Scientist: The target is a STAS/SEC14 domain-containing protein from Planococcaceae: MLVVEKERYNMAIYEAKQELHVQILGFIRDDVVDEYIADLTATTKRVSKNMYTLVVDATYQAPVPRKVSANLGATMMTYGTLGFKEILIIMPVSKIAYVQIRNGLEPYNFPGKLYDTLAEFEARQR

The starting minibinder is: MYREEFSEEGIEASIEYYNGLWFIAFVDANDKPLLAYEADVETEEEAKEEAERVARRIIEARR

Modelled complex:
């Protein structure tokens, strides 16, 4: 069930799979980040999050500007504070956005699992 | 949106233009991330020149 549908992201709840999916779409400026976190927080309250997997689909995430990039790792670490059973990230096809995420997370112990491609993610349950 | 890639001596460079900004990233031959940043340039030609210059510095540092 689609719960949030915006220009730069959407959020959907799949109760049968116990998954909350967020999809990042294109260019994310710093003013969109606060709105995104607020919507994710509200959507998380609609599920029994300790029974749910958070799936962050960044396939179509564009490179982020310097201000967002500076805090990218810290922002992603907030996924680990929400109480989900598991956190799965689908990495962007943009090489630049991919490197931004990898380097942003380097100083942290990120609790989620990263999939380099959508194909790798889809194959995880074979 | 603009995208260009080139490789030299095991270093792959990628350039993207997005929302008025130029971005450059570098990986090695095994796709190990080296760096990515918002380039302080205004034109495609400037972005290409910076990517080539930085790639050469990475290559020289690895020798």
């Amino acid at each position: 069930m689609l719960v949030v549908e915006k220009e730069r992201y959407n959020m959907a709840i799949y109760e049968a799979k116990q998954e909350l999916h967020v999809q990042i779409l294109g260019f994310i400026r710093d003013d969109v980040v606060d709105e995104y976190i607020a919507d994710l927080t509200a959507t998380t309250k609609r599920v029994s999050k300790n029974m749910y997997t958070l799936v962050v689909d960044a396939t179509y995430q564009a490179p982020v500007p310097r201000k967002v990039s500076a805090n990218l790792g810290a922002t992603m670490m907030t996924y680990g504070t929400l109480g989900f059973k598991e956190i799965l990230i689908i990495m962007p096809v943009s090489k630049i956005a991919y490197v931004q995420i990898r380097n942003g997370l380097e100083p942290y112990n990120f609790p989620g699992k990263l999939y380099d491609t959508l194909a790798e993610f889809e194959a995880r349950q074979r | 949106m603009y995208r260009e890639e080139f490789s030299e001596e095991g270093i792959e460079a990628s350039i993207e233009y997005y929302n008025g900004l130029w971005f450059i990233a570098f990986v090695d031959a095994n796709d190990k991330p080296l760096l990515a940043y918002e380039a302080d340039v205004e034109t495609e030609e400037e972005a290409k020149e910076e990517a080539e210059r930085v790639a050469r510095r990475i290559i020289e540092a690895r020798r």

All structures and effects on binding here are computed predictions, not measurements.

Does E38I weaken the binder's interaction with the target?

Colleague: Yes, it is predicted to weaken it greatly. Binder E38, on strand 4, forms a salt bridge and backbone hydrogen bonds with target R66. Isoleucine has no charge to pair with that arginine, which may be why no reliable pose emerges. E38 stays.

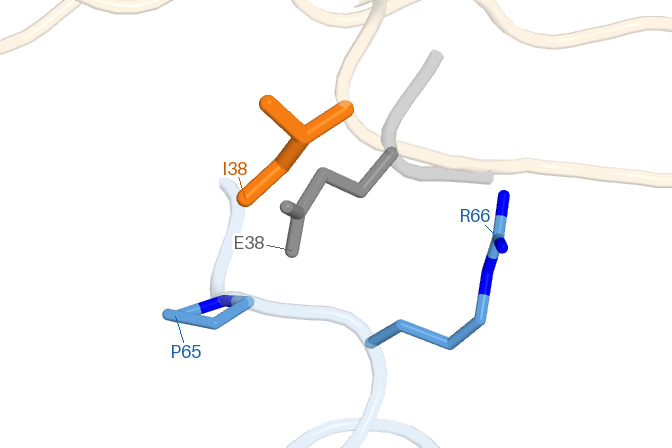
E38I beside target P65 and R66, with the old side chain gray, the new one orange and target residues blue. Only one of the repeated predictions is pictured each time, with dashes for its possible hydrogen bonds; the discussion ignores those that don't recur across predictions.

Scientist: Would S14H make the binder better?

Colleague: Probably, yes; predicted binding improves, and H14 joins the parent sequence. Both serine and histidine at this strand 2 position rest against target K95. The larger ring may cover more of the lysine's hydrocarbon stem, though the contacts don't establish that.

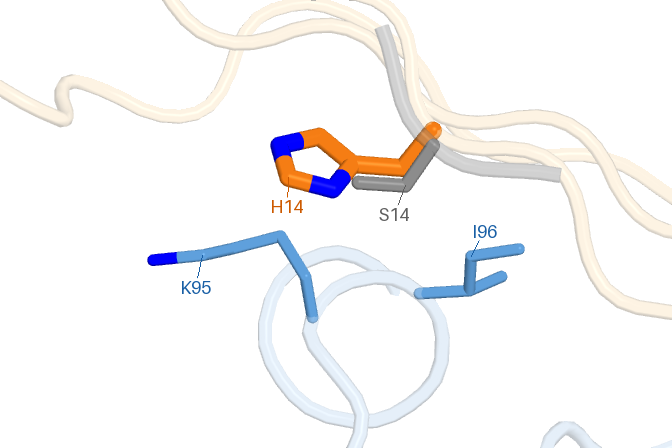
S14H beside target K95 and I96.

Scientist: How does N19A+E52L alter the interaction?

Colleague: The modelled interaction is enhanced, so both mutations carry forward. Binder loop residue 19 lies against target F27 before and after, and a nonpolar methyl may suit that ring better than an amide. Binder residue 52, in helix 1, makes no lasting target contact either way. Neither mutation can be credited alone.

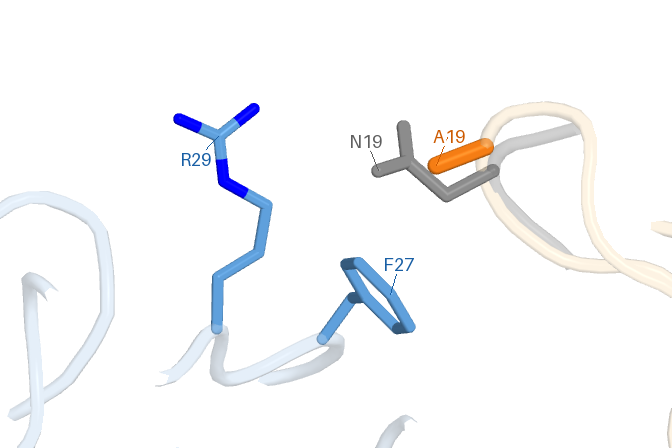
N19A beside target F27 and R29.

Scientist: Is F23N+L35I an upgrade?

Colleague: No, a large predicted downgrade, and it is dropped. Binder F23, on strand 3, nestles among target F27, P63, V64, P65 and I96, while binder L35, on strand 4, only grazes target V99 and N103. The variant cannot be placed with confidence. A small polar asparagine in that hydrophobic patch is the likelier cause, but this step doesn't separate the two.

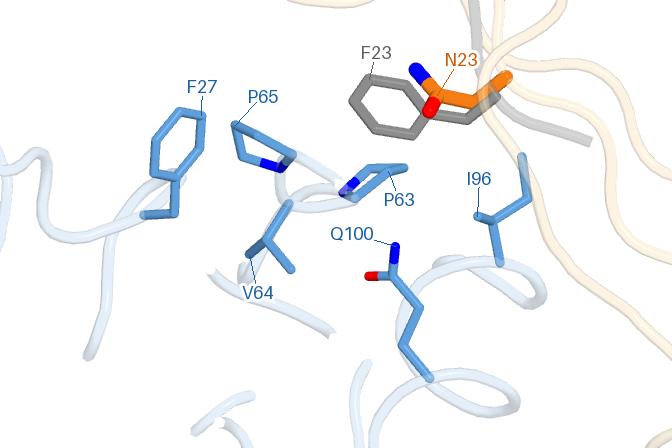
F23N among target F27, P63, V64, P65, I96 and Q100.

Scientist: Does E16H give better affinity than the parent sequence has?

Colleague: No, much poorer predicted affinity, so E16 stays. This strand 2 glutamate touches target P63 and I96 and hydrogen-bonds to target S94. With histidine, the binding mode becomes uncertain, perhaps because a rigid ring cannot reproduce that geometry.

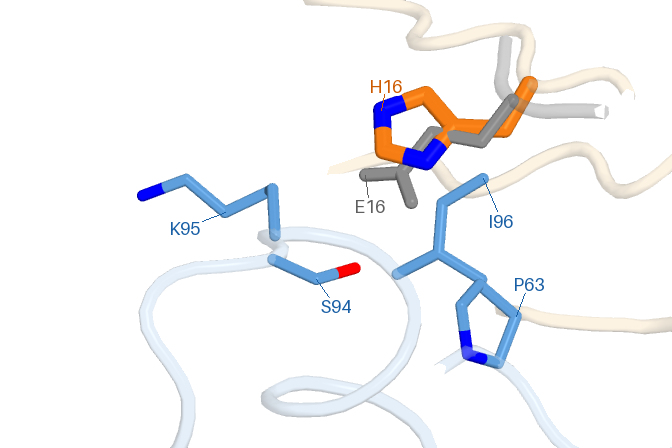
E16H beside target P63, S94, K95 and I96.

Scientist: Assess whether P33Q damages binding.

Colleague: It does; computed binding suffers badly, and proline is retained. Binder P33 sits in a loop against target V99 and R102. Glutamine keeps those contacts and adds target Y98, but binder V27 loses target K95. Proline's rigidity may hold the loop in a useful shape.

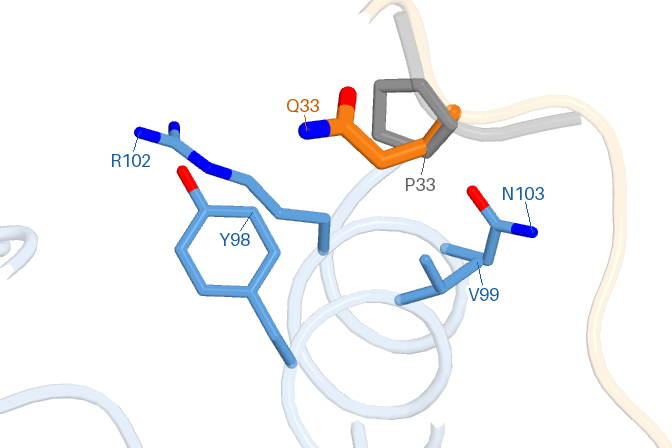
P33Q beside target Y98, V99, R102 and N103.

Scientist: Does A25L+A36G weaken the interaction?

Colleague: Yes, sharply in the prediction, so neither is kept. Binder residue 25, on strand 3, goes from touching target I96 and V99 to touching K95 and I96. On strand 4, binder A36 rests on target V99 and Q100, which glycine only skims. The binder shifts, gaining contacts with target P65, R66 and R102, but its H14 leaves target K95 and its E16 leaves target P63 and S94. Added bulk, lost packing or both could be responsible.

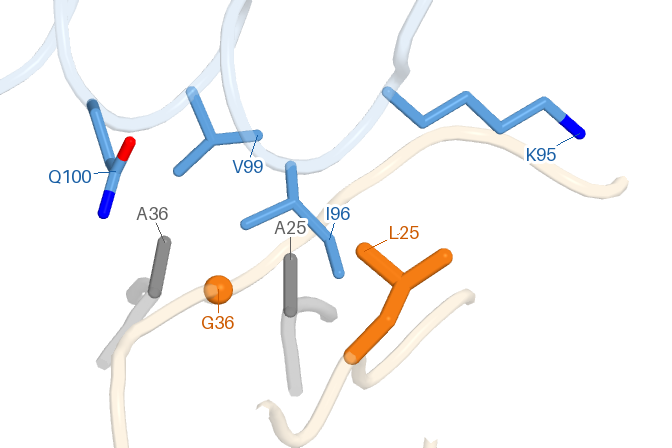
A25L+A36G beside target K95, I96, V99 and Q100.

Scientist: Would E16Q+P33A make the binder better?

Colleague: Probably not; the prediction looks far worse, and the pair is discarded. Binder Q16 keeps target P63 but loses target I96 and the hydrogen bond to S94. The binder's Y18 and F23 also part from target P63 and F27, respectively. Binder A33 keeps proline's contacts, so suspicion falls on Q16, though a looser loop could contribute.

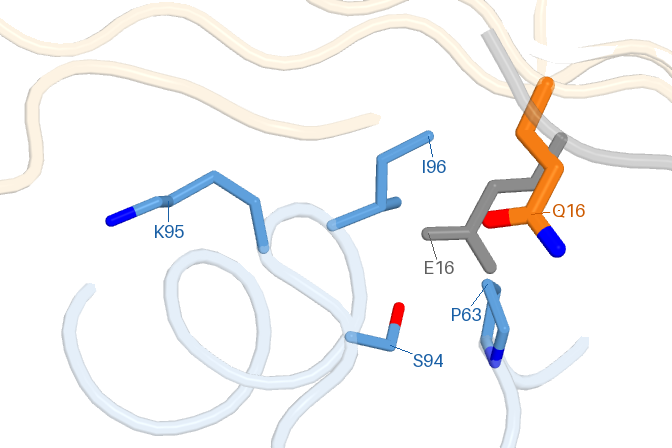
E16Q beside target P63, S94, K95 and I96.

Scientist: State how A25V alters the interaction.

Colleague: The predicted interaction is greatly diminished, so the parent sequence stands. Binder A25 already meets target I96 and V99, and valine yields no dependable pose. Its branched side chain probably needs more room than the target helix allows.

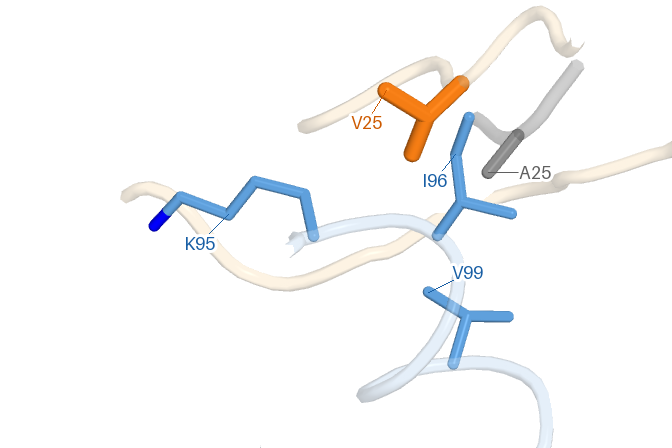
A25V beside target K95, I96 and V99.

Scientist: Is A19S+E38R an upgrade?

Colleague: No, a steep computed downgrade, and both are dropped. Serine puts a hydroxyl where binder A19 meets target F27, and arginine puts a positive charge where binder E38 pairs with target R66. No convincing complex results. Charge repulsion is a plausible cause, but serine's share is unknown.

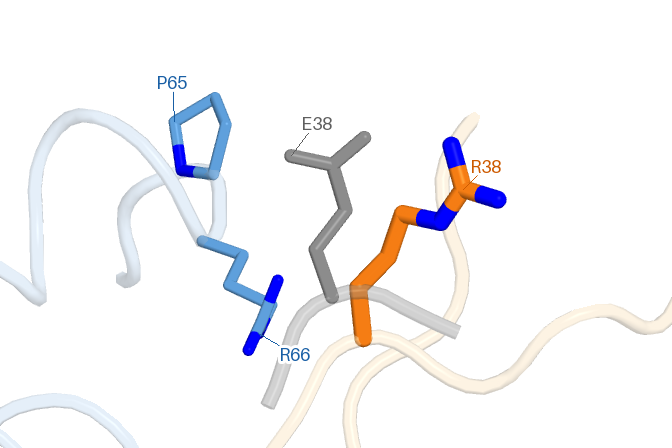
E38R beside target P65 and R66.

Scientist: Does E38D give better affinity than the parent sequence has?

Colleague: No, about equal predicted affinity, so E38 remains. The shorter aspartate preserves the salt bridge and hydrogen bonding with target R66, suggesting that charge matters more than length. Elsewhere, binder R3 picks up target S94, while binder Y18 loses target P63 and binder A19 and F23 lose target F27.

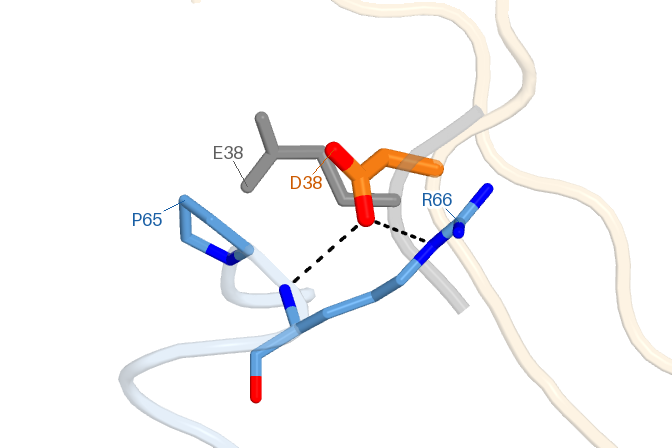
E38D beside target P65 and R66.

Scientist: Assess whether E16Q alone damages binding.

Colleague: It does; modelled binding suffers severely, and glutamate stays. Binder Q16 again loses target S94 and I96, with the same losses at binder Y18 and F23. Glutamine is nearly glutamate's size, so the carboxylate seems to matter. This mutation could account for the E16Q+P33A result, leaving P33A's effect unresolved.

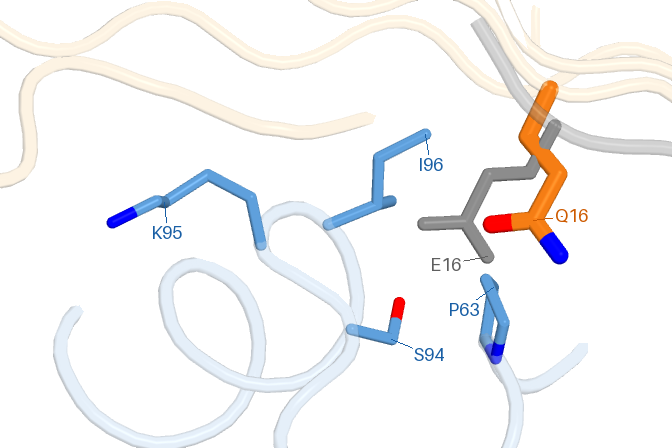
E16Q beside target P63, S94, K95 and I96.

Scientist: Does F23V weaken the interaction?

Colleague: Yes, it is expected to weaken it greatly, so F23 is kept. Valine gives no trustworthy pose despite being hydrophobic. It is probably too short to span the patch from target F27 to I96 as the aromatic ring does.

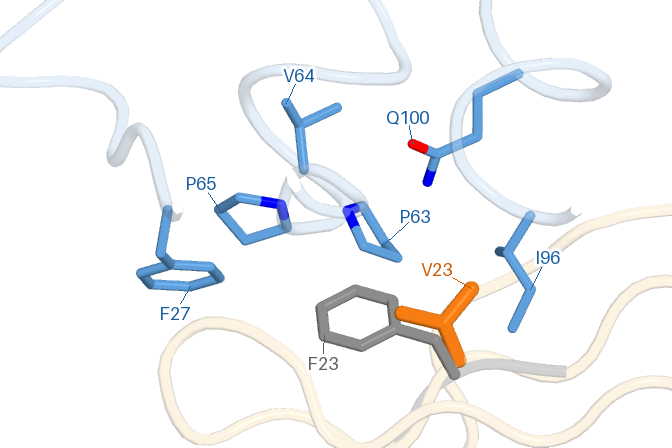
F23V laid onto the parent sequence's pose, among target F27, P63, V64, P65, I96 and Q100.

Scientist: Would A25L alone make the binder better?

Colleague: Probably not; it looks far worse in the prediction and is set aside. Leucine again trades target V99 for K95. Binder L21 gains target P65, but binder F23, V27 and P33 lose target F27, K95 and R102, respectively. Bulk here appears disruptive even without A36G.

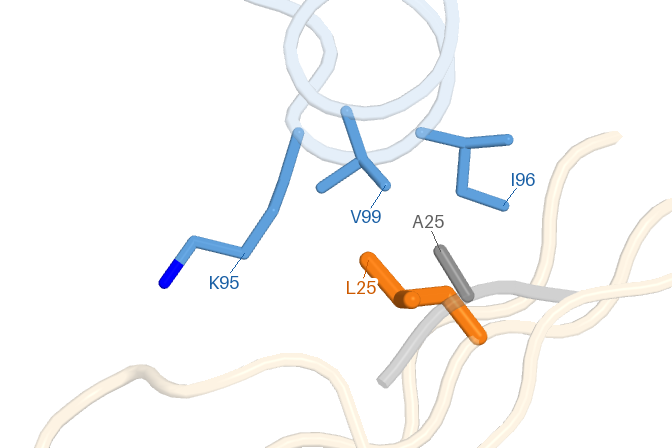
A25L beside target K95, I96 and V99.

Scientist: How does A25G alter the interaction?

Colleague: The predicted interaction is greatly enhanced, and G25 enters the parent sequence. Where alanine presses on target I96 and V99, glycine just brushes I96. Binder Y18 exchanges target P63 for target G26 and a hydrogen bond to target R8, and binder L21 gains target P65. Binder E16 and F23 lose target I96 and F27, respectively. Given the valine and leucine results, removing the side chain may let the sheet settle against the target helix.

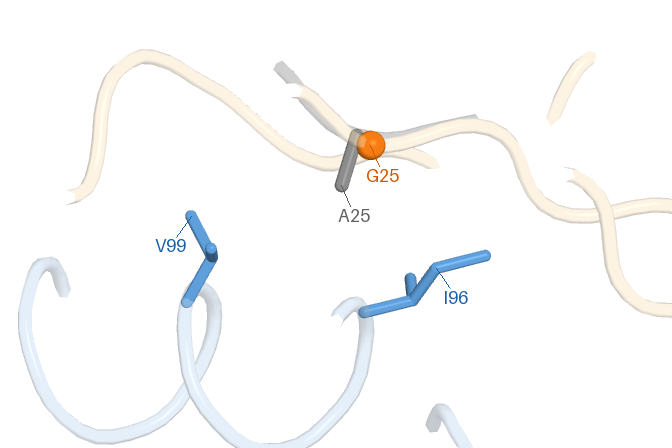
A25G beside target I96 and V99.

Scientist: Is M1S+S7T an upgrade?

Colleague: Yes, a predicted upgrade, and both are kept. Neither binder position, at the N-terminus and on strand 1, holds a target contact before or after. The previous step's contact changes at binder E16, Y18, L21 and F23 reverse. Any effect seems indirect, and the contacts don't explain the gain.

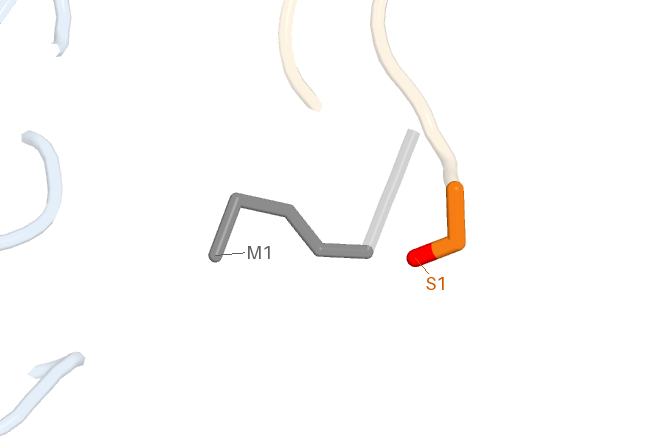
M1S, with no target residue close enough to be drawn.

Scientist: Which design is best overall?

Colleague: The one carrying M1S+S7T+S14H+N19A+A25G+E52L, which has a confidently modelled interface and is predicted to bind far better than the start: SYREEFTEEGIEAHIEYYAGLWFIGFVDANDKPLLAYEADVETEEEAKEEALRVARRIIEARR

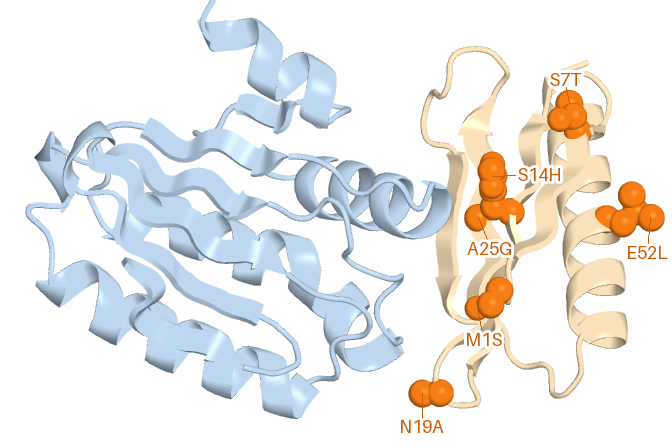
The final complex, with the target pale blue, the binder pale orange and side chains that differ from the start as orange spheres.

Scientist: What does this target want from a binder?

Colleague: The predictions favor a sheet with an aromatic center and well-placed acids. Binder F23 covers target F27, P63, V64, P65 and I96, supported by binder Y18 and A19. Binder position 16 calls for glutamate toward target S94, while position 38 accepts either acid toward target R66.

Along the target helix, they favor histidine at binder position 14 against target K95 and I96, glycine at binder position 25, and proline at binder position 33 against target V99 and R102. Binder D31 adds a salt bridge to target K95, binder L34 a backbone hydrogen bond to target N103, and binder A36 contacts with target I96 and V99.

They argue against shrinking the binder's F23, replacing the acids at 16 and 38 with neutral or basic residues, putting glutamine at 33, or adding bulk at 25.